# Design review of a minibinder against a Pseudoalteromonas orphan protein

A tyrosine near the end of a largely hydrophobic helical stretch marked this site on an orphan protein from Pseudoalteromonas, with charged residues on either side. Every structure and binding outcome here came from computation, and none was measured.

Target sequence, possibly one domain of the protein: MNQAVLFNDDVSFDAQLQQLTFSAMANGQLIQCVIELTNFKLANKNEALVYFQLYKFDYEELAEQLIEDEEYDDNGLIVITQEF

Starting binder, 94 residues: SKKLAKELRSELRKKLFEKLIEILQLYEEGNEEEVLKLIEEFEKELKKTEEFKKLDEDTKEFIIELLAEFAEAIKSKESPEELIDEIRRKMDKQ

Backbone model:
Amino acid sequence: MNQAVLFNDDVSFDAQLQQLTFSAMANGQLIQCVIELTNFKLANKNEALVYFQLYKFDYEELAEQLIEDEEYDDNGLIVITQEF
Amino acid sequence: SKKLAKELRSELRKKLFEKLIEILQLYEEGNEEEVLKLIEEFEKELKKTEEFKKLDEDTKEFIIELLAEFAEAIKSKESPEELIDEIRRKMDKQ
């Protein structure tokens, strides 16, 4: 609530790793957020973009909570493993 | 848009995701007339489901309008990437 987290419209997809990556700005810092998918497979970029657009606000809500709780990994990333 | 995300139940969103992927794949294969029929059939079947019937009216209208915009974009020969951009824009405005 007290910190504004602003998400950029910059999602990208790595098909080999099955990861979606997007960034946020919080307190003047650029933060990378990674969605790690393990239970289903997105075949290509277009499928990944449809998935992300349908679940975007759920993922942004998760990312905001992790940022607020300072739950960065060893590389400074916000990692989300929730699947929908 | 937060209201919409919460109103769409996980099961309905999975059905919508799977159908949008099917639509995109057929459209990329050049099957415009078949895709338009698929959209029409999906809308008819969706309206019969209890998951859809339980949505508030604004959310129902959003989904029906999204499908209509998809069909219109396909008739207008928009690229698959433009169809995806339309989903993004509509989700952002809601």

That tyrosine was the target's Y55. The binder laid helix 2 along target N46 to D58, with helices 1 and 6 alongside. Each round changed only the binder and was compared with the reference, the best design so far.

Round 1. R13Q, F17L and I87A came first. Binder R13 had paired with target D58 and lain against L54 and Y55, F17 had covered target V50, Y51 and L54, and I87 had grazed target V50 and Q53. The changes were expected to lower affinity sharply. No reliable pose emerged, possibly because a charge and hydrophobic bulk were removed together.

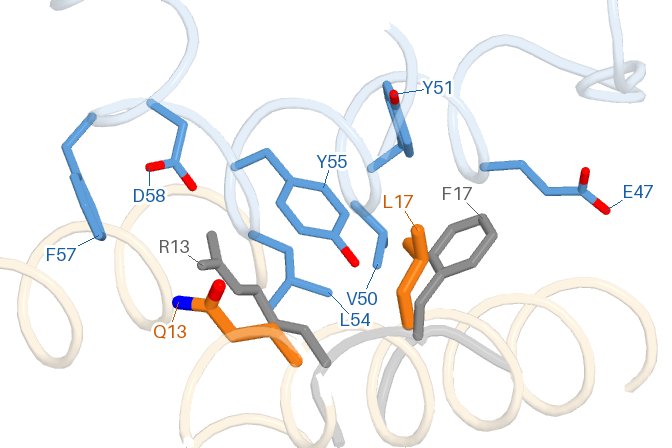
F17L and R13Q near target Y51, L54, Y55 and D58, with old side chains gray, new ones orange and target residues blue. Here and below, any dashes link polar atoms that lie close in one sampled model; some don't hold up in repeat predictions, and the text doesn't count them.

Round 2. A5Y, I21H and I84F replaced residues resting on target F57, on E47 and V50, and on N46 and L49, respectively. The predicted verdict was strongly destabilizing for binding. The binder could not be placed with confidence, and the rings may have crowded these contacts.

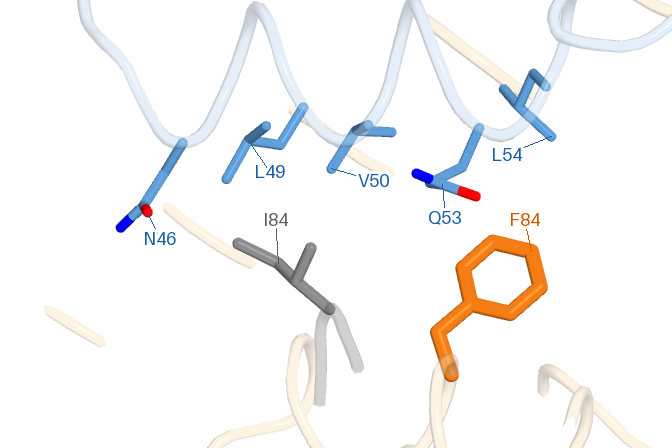
I84F laid onto the earlier pose, near target N46, L49 and V50.

Round 3. R13S shortened the partner of target D58, and M91Y replaced a methionine skimming target Q53 and L54. With both in place, predicted binding fell steeply. The pose was uncertain. Serine could hardly have replaced arginine's reach or charge, though the tyrosine may also have contributed.

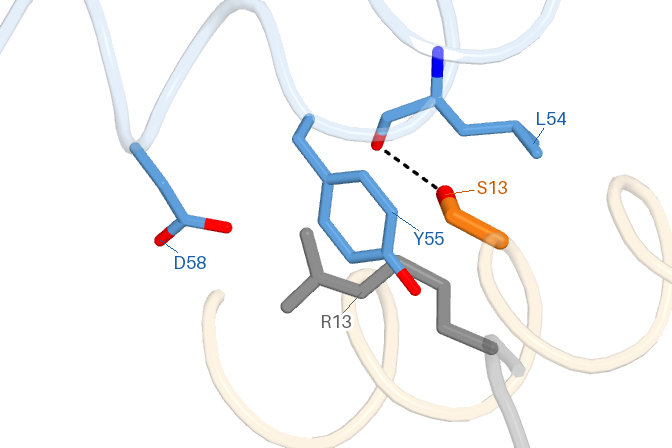
R13S beside target L54, Y55 and D58.

Round 4. K48A altered a helix 3 residue with no lasting target contact, and R88K altered one that paired with target D9 and leaned on Q53. The binder was predicted to bind more tightly and became the reference. K88 kept both contacts, and binder I87 settled onto target V50. The shorter cation may have let helix 6 sit closer.

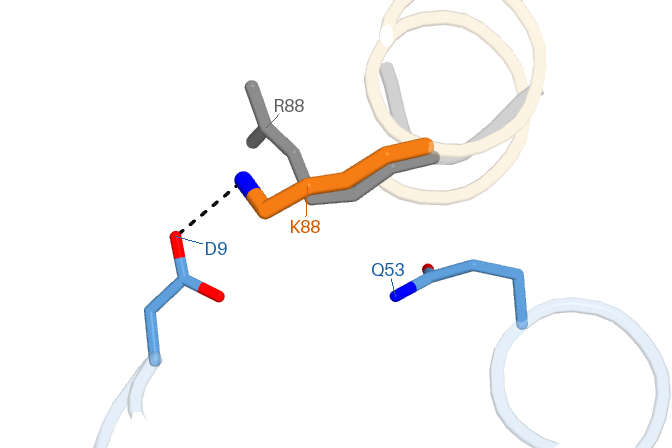
R88K with target D9 and Q53.

Round 5. L16I changed a residue at the fringe of target L54, and E28Q changed a hydrogen-bond partner of target N46. Against the reference, modelled binding was severely impaired. Q28 kept the bond, but binder L20 and I87 lost their hold on target L54 and V50, and binder D92 approached the like-charged target D9. The interface had apparently shifted.

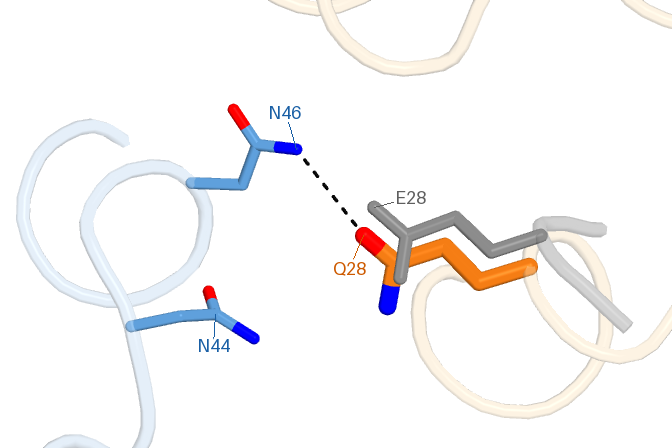
E28Q near target N44 and N46.

Round 6. Q25R replaced a glutamine hydrogen-bonded to target E47, and D56R changed a binder loop residue without steady target contact. The predicted interaction benefited, and both changes entered the reference. R25 formed a salt bridge with target E47, while binder L24 packed against target N46 and E47. The charge pair plausibly outweighed contacts lost by binder L20 and I87.

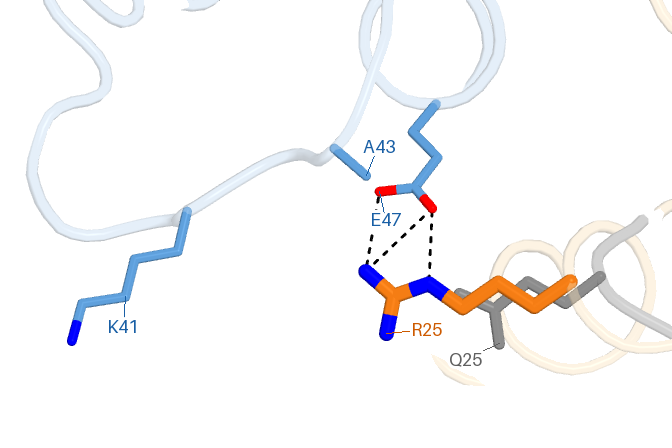
Q25R beside target K41, A43 and E47.

Round 7. L4K altered a residue outside the interface, and L24Y enlarged one lying on target N46 and E47. The pair was expected to reduce affinity greatly. Y24 hydrogen-bonded to target N46 while binder E28 lost its bond there, suggesting that the tyrosine had displaced a useful partner.

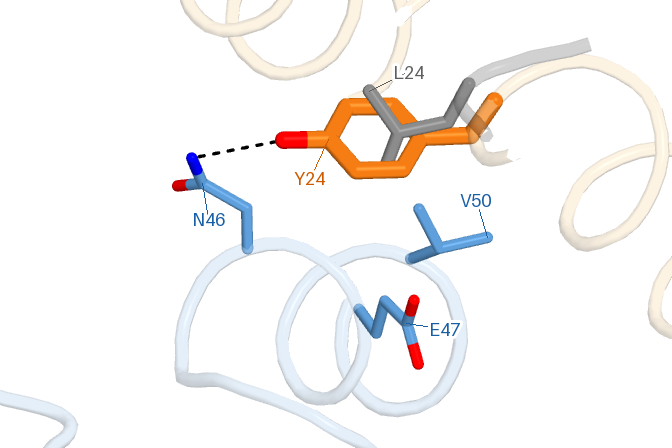
L24Y against target N46, E47 and V50.

Round 8. R13K and K88E changed the partners of target D58 and D9. Binder R13 had by then also hydrogen-bonded to the backbone of target L54. The computed verdict was heavily destabilizing for binding. K13 kept its salt bridge but lost L54, and E88 no longer paired with D9. Either lysine's poorer hydrogen bonding or the charge reversal could have been responsible.

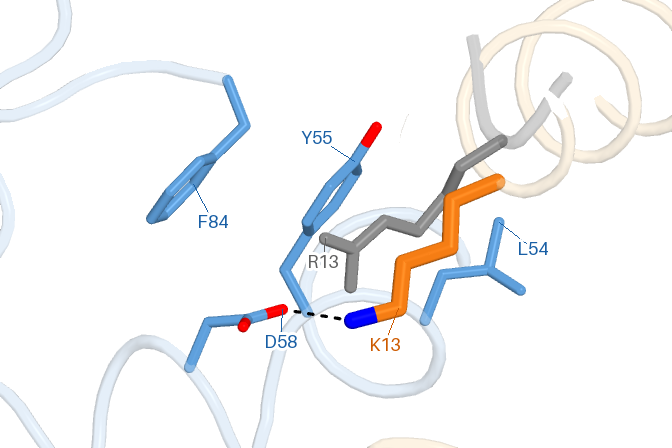
R13K near target L54, Y55 and D58.

Round 9. R13I replaced the arginine spanning target L54, Y55 and D58, and E28T shortened the glutamate bonded to target N46. Predicted binding dropped sharply. I13 touched only target Y55, and T28 made no steady contact, so helix 2 had probably lost a polar anchor toward each end.

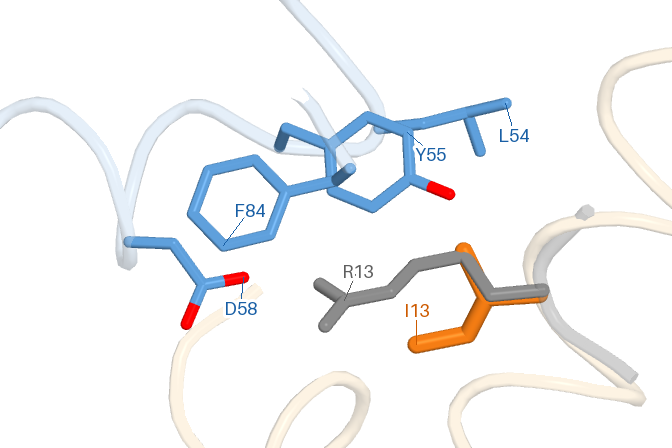
R13I near target L54, Y55 and D58.

Round 10. L4P put proline into helix 1 at a noncontacting position, and E28A removed the side chain bonded to target N46. The binder was predicted to bind more loosely. A28 lost contact, binder L24 left target N46 and E47, and binder K2 left target F57. Proline may also have distorted its helix.

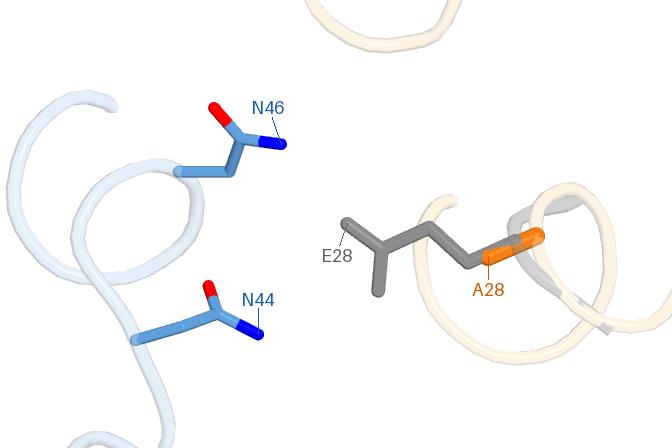
E28A near target N44 and N46.

Round 11. K2W, L24N and I84L replaced residues packed against target F57, against N46 and E47, and against N46 and L49, respectively. Relative to the reference, computed binding was badly impaired. No trustworthy pose remained to explain the loss.

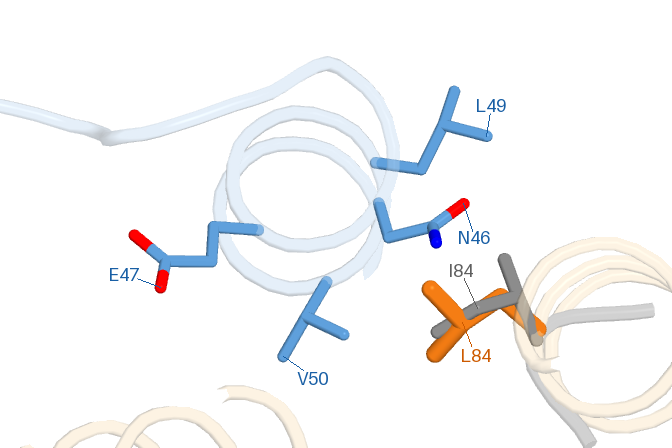
I84L near target N46, L49 and V50.

Round 12. R25T removed the cation paired with target E47, E81S changed a residue grazing target N46, and I84V trimmed one on target N46 and L49. The modelled interaction suffered. V84 kept its contacts and added target V50, but T25 offered E47 only a hydrogen bond, making the missing salt bridge the likeliest cause.

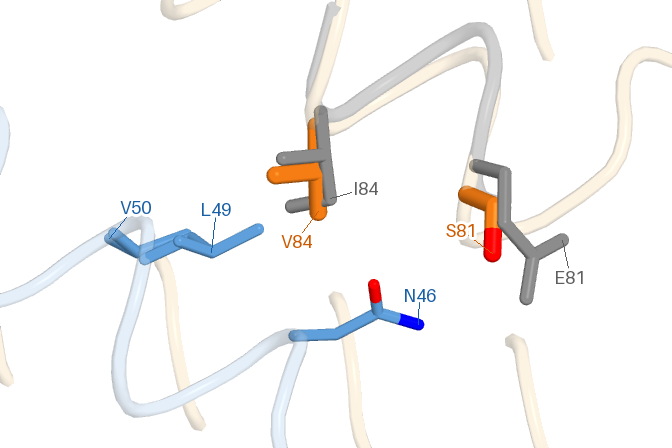
I84V and E81S beside target N46, L49 and V50.

Round 13. K14R, F17L and I84V came next. Binder K14 had brushed target Y55, F17 had lain on target F40, Y51 and L54, and I84 on target N46 and L49. The set was expected to raise affinity and became the reference. R14 packed against target F40 and F84 and hydrogen-bonded to the latter's backbone, while binder I21 also reached F40. L17 and V84 kept their predecessors' contacts. The wider footprint may explain the gain, and the earlier losses involving F17L and I84V may have come from their companion changes.

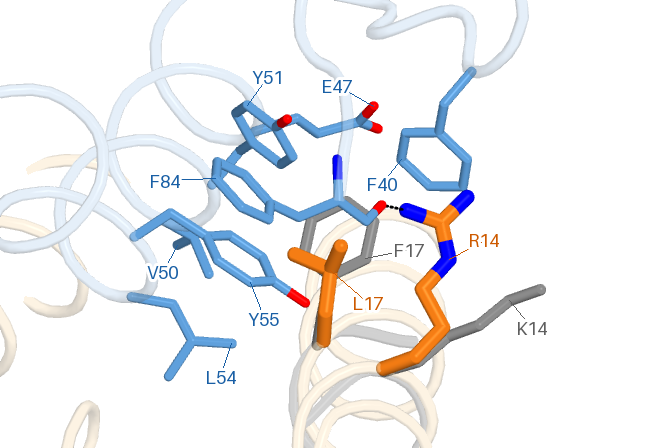
F17L and K14R among target F40, Y51, L54, Y55 and F84.

Round 14. P80A changed a residue at the margin of target N46, and E86I changed one with no regular target contact. The predicted verdict was roughly neutral for binding, so the reference stood. Neither new side chain gained a contact, consistent with peripheral roles.

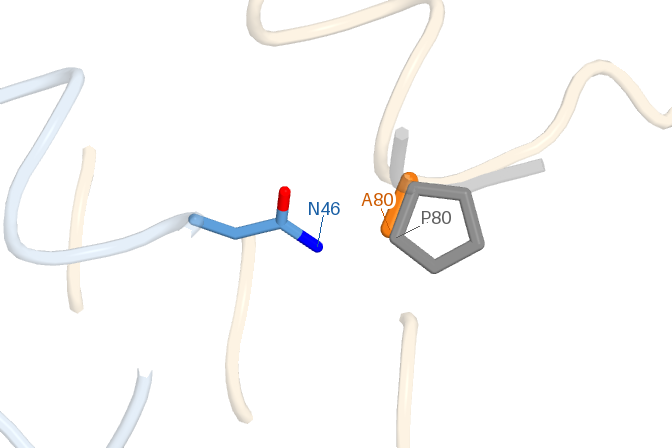
P80A near target N46.

Round 15. R14E reversed the charge of the residue on target F40 and F84, and L17M replaced the leucine on target F40, Y51 and L54. Predicted binding stayed about level, and neither was kept. E14 lost both phenylalanines, while M17 traded F40 for target Y55. Either methionine compensated or R14 mattered less than its contacts suggested.

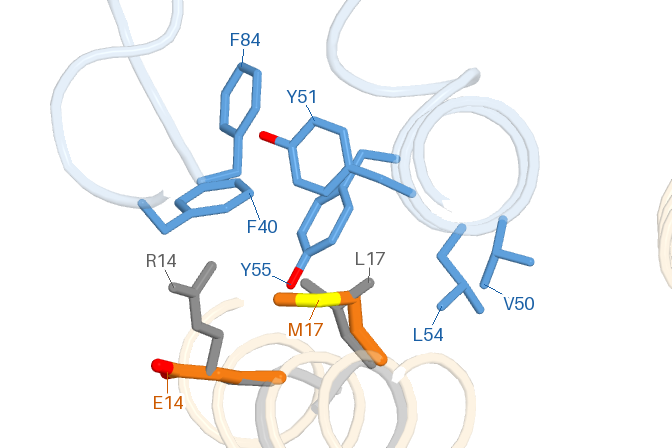
L17M and R14E near target F40, Y51, Y55 and F84.

Round 16. L8A, E57A and I64M changed binder residues with no persistent target contact. The variant was predicted to bind much as before and was not carried forward. Binder K2 and A5 both left target F57, hinting that this edge contributed little.

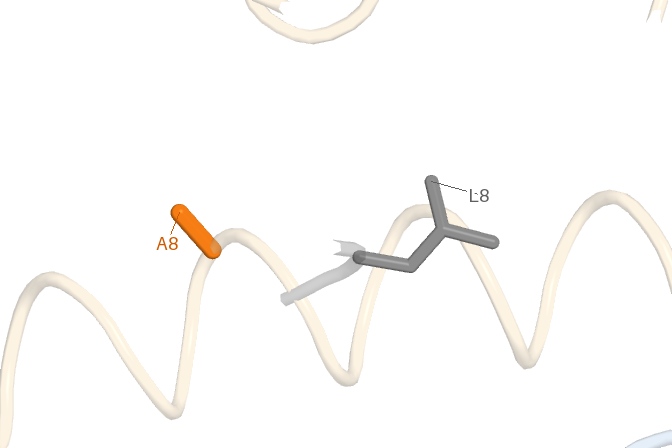
L8A, with the old binder laid onto the new pose and no target residue close enough to draw.

Round 17. S1I, E28K and M91K were combined. Binder S1 had skimmed target Q53, K56 and F57, E28 had hydrogen-bonded to target N44 and N46, and M91 had packed against target Q53 and L54. Predicted binding was impaired relative to the reference. K28 lost both bonds, K91 lost contact, and binder D92 released target Q53 and K56. New contacts, including I1 on target Q53, apparently did not compensate.

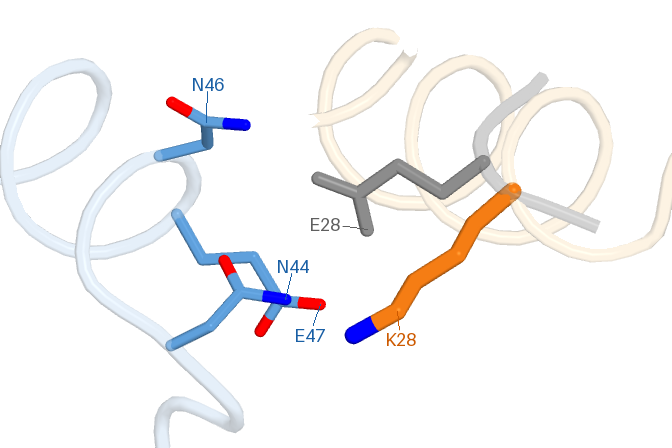
E28K near target N44, N46 and E47.

The best design came from round 13 and carried K14R, F17L, Q25R, K48A, D56R, I84V and R88K. It had a confidently modelled interface and was predicted to bind far better than the start.

Final binder: SKKLAKELRSELRRKLLEKLIEILRLYEEGNEEEVLKLIEEFEKELKATEEFKKLREDTKEFIIELLAEFAEAIKSKESPEELVDEIKRKMDKQ

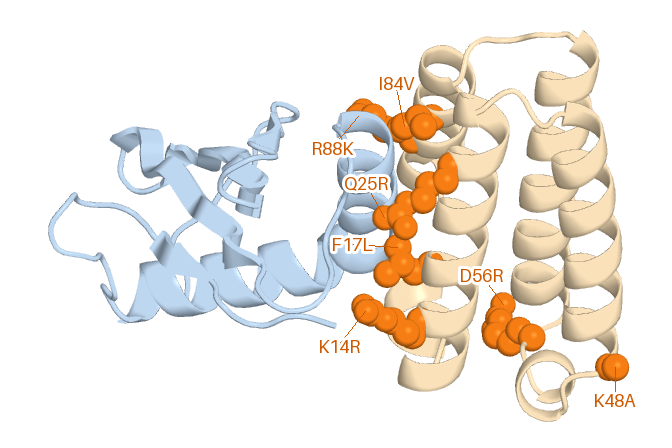
The final complex, with the target pale blue, the binder pale orange and side chains differing from the start as orange spheres.

No change was tested alone, so the preferences were inferred. The predictions favored cations facing the target's acids: binder R13 at D58, R25 at E47, and K88 at D9. Every variant replacing R13, even with lysine, did far worse. They also favored binder E28 beside target N44 and N46, despite nearby E47, and binder D92 beside target K56.

Between these polar contacts, the predictions favored aliphatic side chains at binder positions 17, 20, 21, 24, 84 and 91, covering the surface around target F40, L49, V50, Y51 and L54. Leucine or methionine served at 17, and valine or isoleucine at 84, while position 14 appeared more forgiving. Choices to avoid, as modelled, were rings at 21, 24, 84 or 91, an acid at 88, and any substitution that gave up the charge at 13 or 25 or the glutamate at 28.